Interviewer: The target is an FAD-binding monooxygenase from Nocardia: MSTHDEATGNRQAAWNDNAGELTDDDAGVAAFLTLGDDVVRNLLDVLQRLDRIRGVVEDTKSTLLQVGSASIDLRDLIARLETDLRSANTAMLAITGNWLMSSPERHGPLAIRSPR

The starting minibinder is: DGMIEFISSLIELLRVIRSALKKGELSPEAILIIIDYLIAIFEKAKTKPPEEVAEYIRKVKEKVAEIFKKKS

Folding the sequences together gives this model.
Amino acid sequence: MSTHDEATGNRQAAWNDNAGELTDDDAGVAAFLTLGDDVVRNLLDVLQRLDRIRGVVEDTKSTLLQVGSASIDLRDLIARLETDLRSANTAMLAITGNWLMSSPERHGPLAIRSPR
Amino acid sequence: DGMIEFISSLIELLRVIRSALKKGELSPEAILIIIDYLIAIFEKAKTKPPEEVAEYIRKVKEKVAEIFKKKS
Repeated sequence: MSTHDEATGNRQAAWNDNAGELTDDDAGVAAFLTLGDDVVRNLLDVLQRLDRIRGVVEDTKSTLLQVGSASIDLRDLIARLETDLRSANTAMLAITGNWLMSSPERHGPLAIRSPR
Repeated sequence: DGMIEFISSLIELLRVIRSALKKGELSPEAILIIIDYLIAIFEKAKTKPPEEVAEYIRKVKEKVAEIFKKKS
């Protein structure tokens, strides 16, 4: 187990971070949880938008124009979500690389994982 | 880690969907199928381990790619 397993209770229920914790590993965990929280909030927004888009497309009273607009909305939603997820993934991978440096079996390349 | 696997799998699925949406006009039925898959994924993410959702996402990606081959 690499230091971060499925966390108990607090992390699952409260996605906001606990930034007052003990160590560099704790700071990394807090950052990881913050990124995860951002992803969750983004997905919840996407869910609401998907539900609206689905409603338009499902409705037999919707015109071709309305369905076409919904299709464009879906395309834009997907593109934006993909961009946001790539940013989060890059940041989270950088954090997990730091955890490997902090684990009992640290591996070699610490150097250039910071996104900056 | 399960969360990174979940996010990576979702990115790959979104890439497939975005590519298909850019290429052509999807039927309303295909759009509904995509939306229903995405909703199902996000609903599972609320309660399931991230790695389980990631596996589901990969299966959905294959099905979505199949749909687009038939219609796009």

Designer: All structures and effects on binding here are computational predictions, not measurements.

Interviewer: What do I31Q and K46Q, on the binder's second helix, do?

Designer: Predicted binding is improved, making this candidate the reference. Ile31 packs against target Val57, whereas Gln31 hydrogen-bonds to target Ser71. Lys46 only grazes the target, while Gln46 rests on its Leu44 and hydrogen-bonds to its Val40 backbone. Either neutral amide could be responsible.

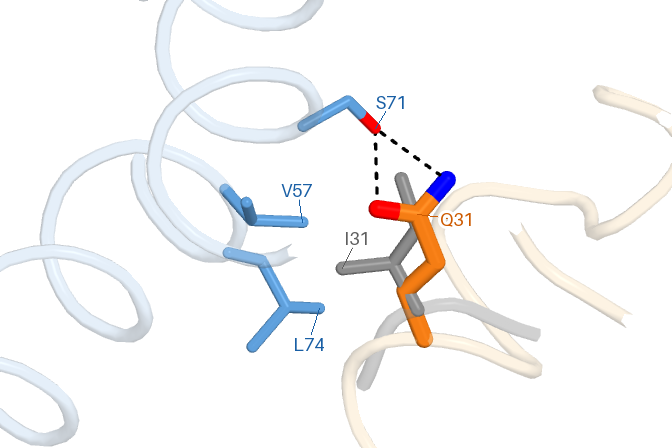
I31Q beside target Val57, Ser71 and Leu74, with the old side chain gray, the new one orange and target residues blue. Dashes in these pictures mark polar contacts in a single prediction; the text counts only contacts that most of the models share.

Interviewer: And I39K with F42I, on the same helix?

Designer: The predicted effect is negative. Lys39 forms a salt bridge with target Asp51 but brings positive charge near target Arg54. Ile42 keeps the aromatic ring's contacts with target Leu43, Val46 and Leu47, yet misses Leu50 and Leu81. Repulsion, lost packing or both may matter.

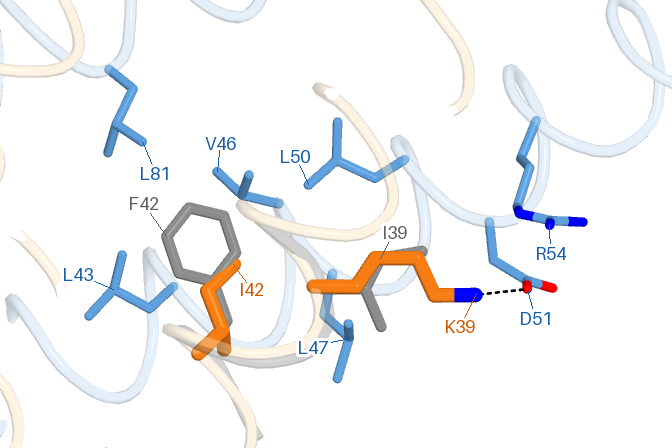
I39K and F42I with target Leu43, Leu50, Asp51, Arg54 and Leu81.

Interviewer: What about S8I, on the first helix, with I39V?

Designer: Predicted binding is essentially unchanged, so the reference stays. Either side chain at position 8 just brushes target Asn89. The shorter Val39 loses target Arg54 but retains Leu47 and Leu50, which may suffice.

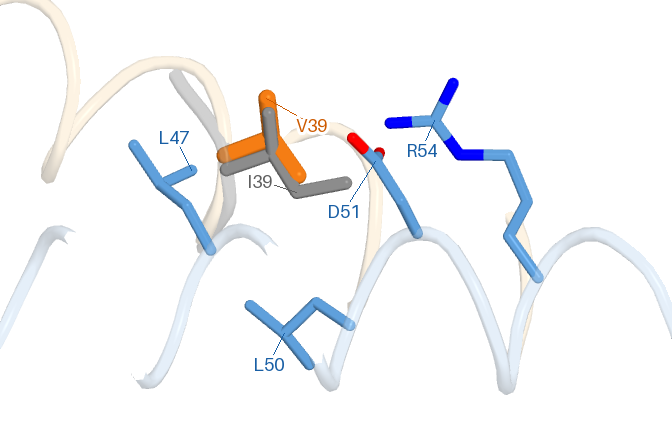
I39V with target Leu47, Leu50, Asp51 and Arg54.

Interviewer: How do F42L and A45L fare on the second helix?

Designer: The predicted effect is about neutral. Leu42 gives up target Leu50 and Leu81, and Leu45, like alanine, hardly reaches the target. The ring appears dispensable here.

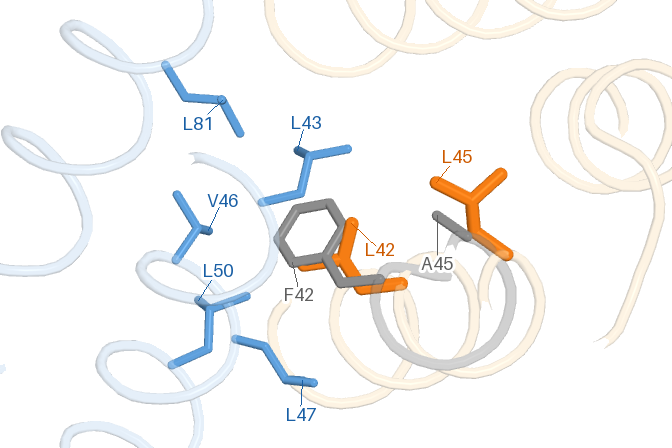
F42L and A45L with target Leu43, Val46, Leu47, Leu50 and Leu81.

Interviewer: What about I7F and E43K, one on each helix?

Designer: Predicted binding is sharply reduced, and the binder can no longer be placed reliably. In the reference, Ile7 nestles among target Val39, Leu85, Asn89 and Met92, and Glu43 lies against target Leu47. A ring might crowd that pocket, or the charge reversal might be disruptive.

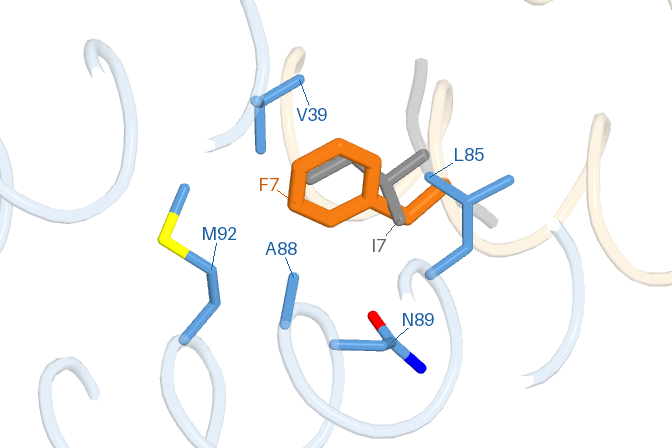
I7F with target Val39, Leu85, Asn89 and Met92.

Interviewer: And Q31K with E43I?

Designer: The predicted effect is strongly negative, again with no dependable binding position. The mutations replace Gln31, which hydrogen-bonds to target Ser71, and Glu43, which touches target Leu47. Both candidates lacking Glu43 fare badly, but each carries another mutation.

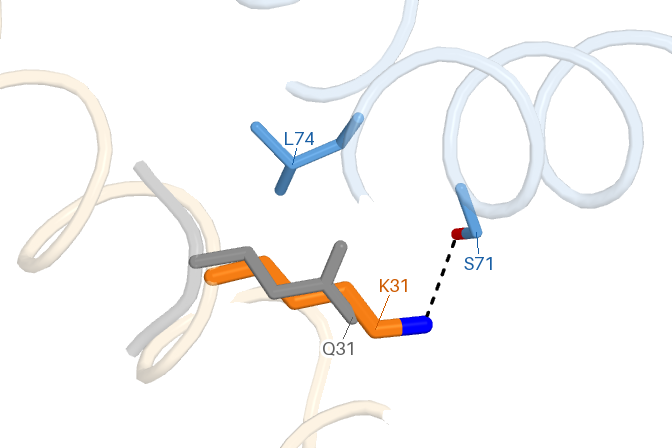
Q31K with target Ser71 and Leu74.

Interviewer: What happens with I11M and L21W on the first helix?

Designer: Predicted binding is reduced. Met11 keeps isoleucine's contacts with target Leu85, Arg86 and Asn89. Trp21 adds target Ser71 to Leu74 and Arg75, but binder Ile17 loses target Ile78, and binder Ile39 loses target Arg54. The bulky ring may disturb neighboring packing.

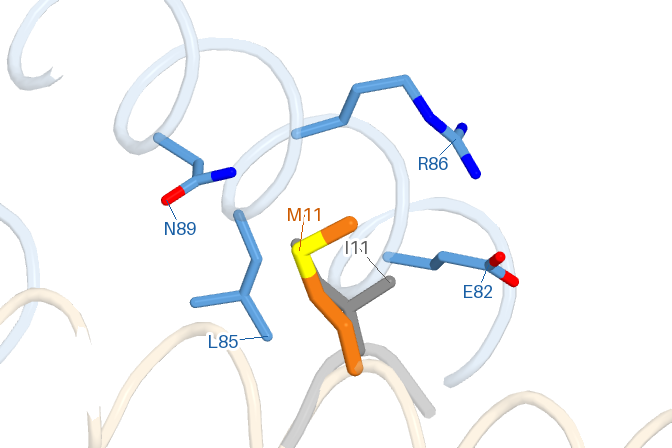
I11M with target Glu82, Leu85, Arg86 and Asn89.

Interviewer: And P28D with I39V, both on the second helix?

Designer: Predicted binding is greatly reduced. Pro28 skims target Val57 and Val67, while Asp28 presses on Val57. Val39 again loses target Arg54, and binder Gln46 loses its hydrogen bond. Since I39V was tolerated earlier, P28D is the likelier cause, perhaps by trading a rigid ring for charge beside a nonpolar surface.

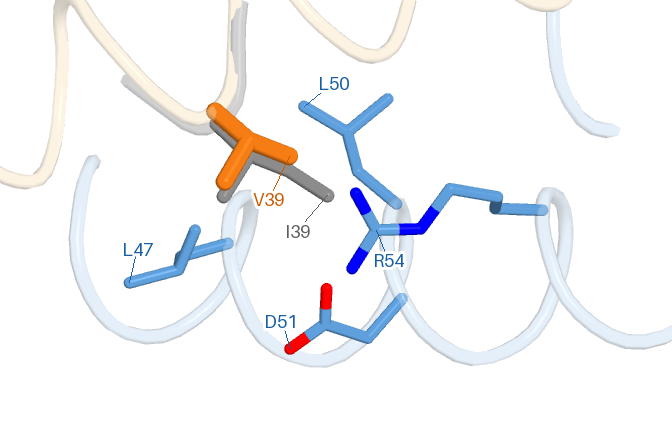
I39V with target Leu47, Leu50, Asp51 and Arg54.

Interviewer: What about G2P, at the start of the first helix, with I39M?

Designer: The predicted effect is positive, and this becomes the reference. Neither residue at position 2 makes a lasting target contact. Met39 trades target Leu47 and Arg54 for Asp51 while keeping Leu50, and binder Leu10 gains target Leu43. Flexible methionine may fit better, or proline may steady the helix's start; their contributions cannot be separated.

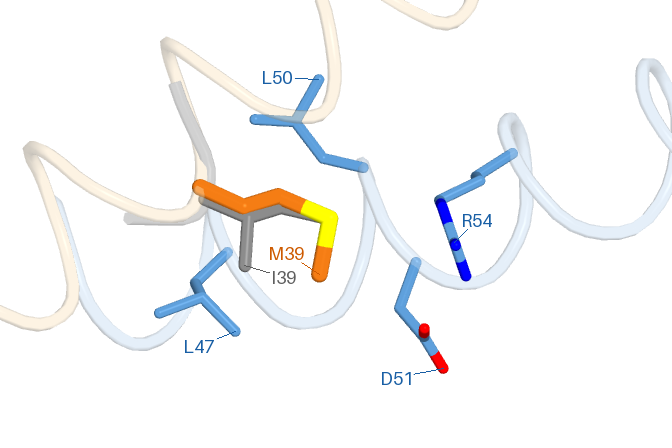
I39M with target Leu47, Leu50, Asp51 and Arg54.

Interviewer: How do L32F and I35V fare on the second helix?

Designer: The predicted effect is strongly negative. Position 32 still meets target Arg54, Val57 and Glu58, and position 35 still meets target Leu50, Arg54 and Leu74. Binder Leu38 loses target Ile78, but the contacts hardly explain so large a drop.

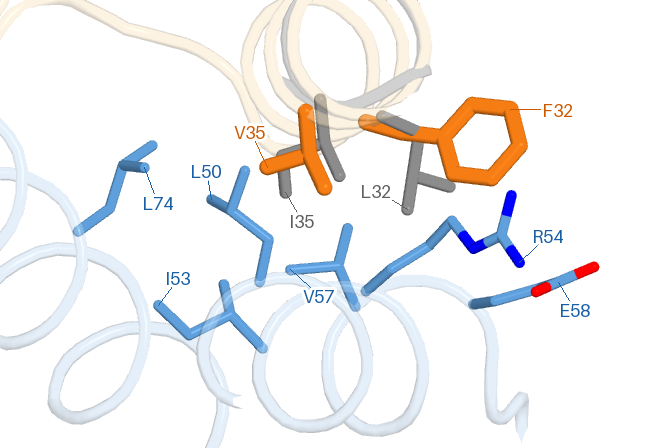
L32F and I35V with target Leu50, Arg54, Val57, Glu58 and Leu74.

Interviewer: And L10H with F42Q?

Designer: Predicted binding is reduced. On the first helix, His10 keeps target Leu85 but loses Leu43, while Gln42 loses target Leu50 and Leu81. Both put polar groups against a leucine-rich surface, probably at the cost of shedding water.

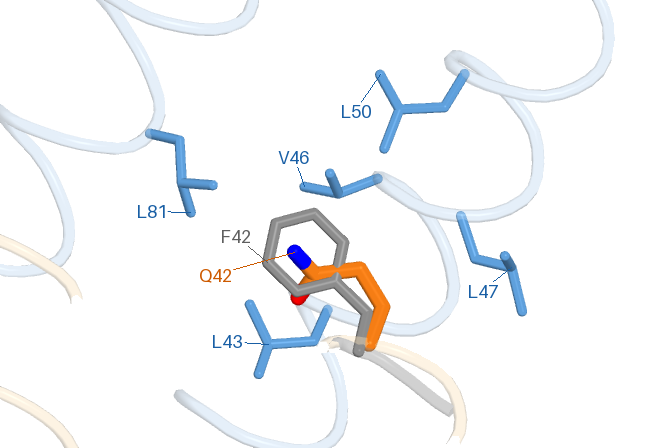
F42Q with target Leu43, Val46, Leu47, Leu50 and Leu81.

Interviewer: What about I11N with F42L?

Designer: Predicted binding is reduced by a wide margin. Asn11 retains target Leu85 but loses Arg86 and Asn89, and Leu42 again misses target Leu50 and Leu81. F42L was tolerated in an earlier reference, so suspicion falls on the small, polar asparagine.

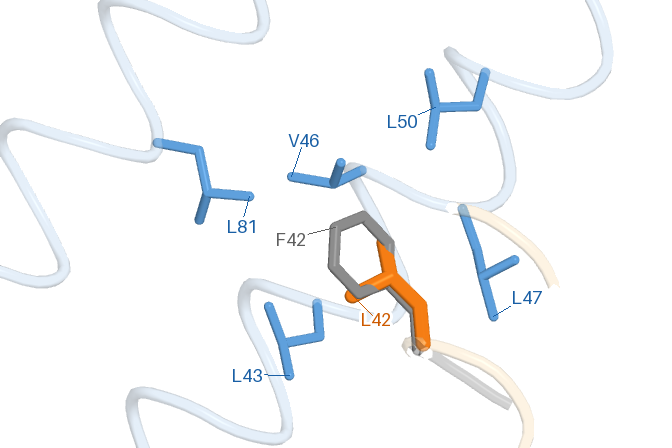
F42L with target Leu43, Val46, Leu47, Leu50 and Leu81.

Interviewer: And I11L with F42M?

Designer: Predicted binding is about the same, and the reference stands. Leu11 keeps target Leu85, exchanging Arg86 and Asn89 for Glu82. Met42 covers target Leu43, Val46 and Leu47, just as glutamine did. Nonpolar character may matter more here than the exact contacts.

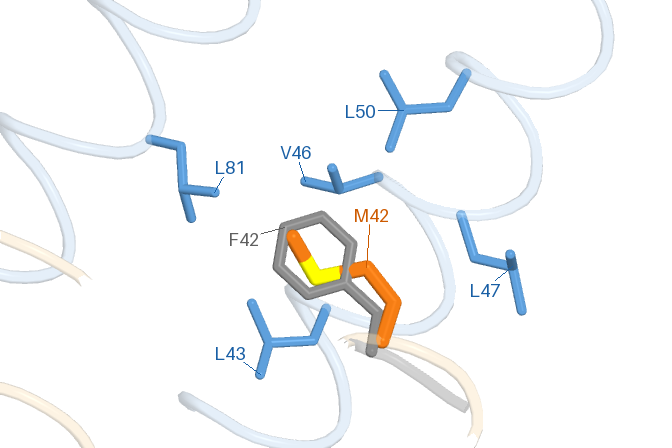
F42M with target Leu43, Val46, Leu47, Leu50 and Leu81.

Interviewer: What do I4M and R18Q do on the first helix?

Designer: They leave predicted binding practically unchanged. Met4 occupies isoleucine's patch of target Phe32, Met92 and Leu93. Gln18 keeps target Ala79, adds Ile78, and replaces the salt bridge to Glu82 with a hydrogen bond, apparently an adequate substitute.

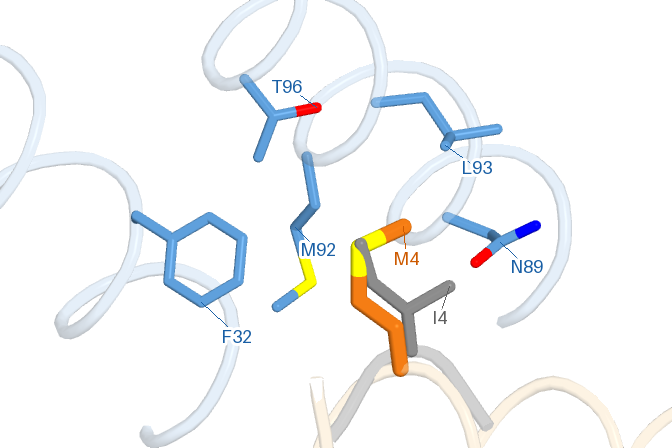
I4M with target Phe32, Met92 and Leu93.

Interviewer: And R18N with M39T?

Designer: The predicted effect is negative. The short Asn18 touches target Ile78 but reaches neither Ala79 nor Glu82. Thr39 meets target Leu47 and hydrogen-bonds to Arg54, but gives up Leu50 and Asp51. Losing either Glu82 or Leu50 could explain it.

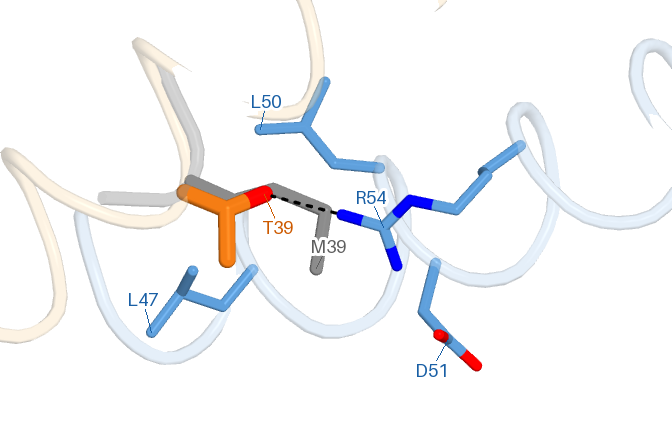
M39T with target Leu47, Leu50, Asp51 and Arg54.

Interviewer: What about D1S, at the binder's tip, with L14S on the first helix?

Designer: Predicted binding is roughly unchanged, so neither is kept. Asp1 leans on target Phe32, and Leu14 on target Ile78 and Leu81, whereas the serines only brush them. The contacts do not explain why losing that packing costs so little.

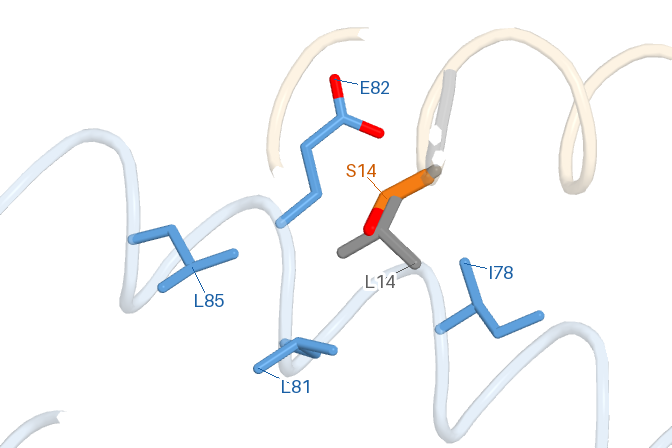
L14S with target Ile78, Leu81, Glu82 and Leu85.

Interviewer: And Q31G with L38E, on the second helix?

Designer: Predicted binding is severely reduced, with no reliable placement of the binder. Glycine removes the side chain that bonds to target Ser71 and may loosen the helix. Glutamate puts charge where Leu38 packs against target Ile78. Either could be costly.

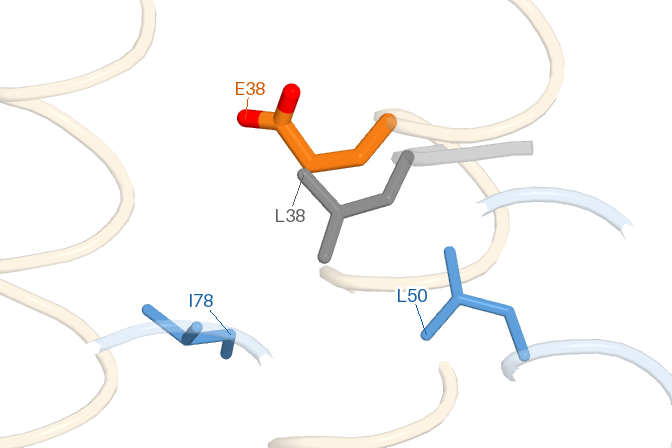
L38E, laid onto the earlier design's pose, with target Leu50 and Ile78.

Interviewer: Which design comes out best overall?

Designer: The one carrying G2P, I31Q, I39M and K46Q, whose interface is confidently modelled and whose predicted binding is improved over the start: DPMIEFISSLIELLRVIRSALKKGELSPEAQLIIIDYLMAIFEKAQTKPPEEVAEYIRKVKEKVAEIFKKKS

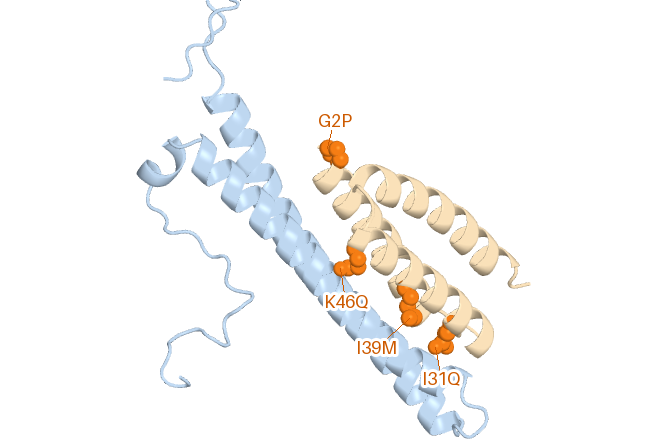
The final complex, with the target pale blue, the binder pale orange and side chains that differ from the start as orange spheres.

Interviewer: What does this target want from a binder?

Designer: The predictions favor two helices laying nonpolar side chains along its leucine-rich surface. Binder positions 4, 7, 10 and 11 cover the region around target Leu85 and Met92, while 32, 35, 38, 39 and 42 cover Leu43 through Val57, plus Leu74 and Ile78. Methionine suits 39, and 42 accepts phenylalanine, leucine or methionine.

Around that core, they favor hydrogen-bonding glutamines at 31 and 46, a side chain at 18 long enough to reach target Glu82, and keeping Pro28 and Glu43. They argue against polar or charged residues at 10, 11, 38, 39 and 42, larger rings at 7, 21 and 32, and shortening Ile35. Because the mutations come in pairs, each single-position preference remains an inference.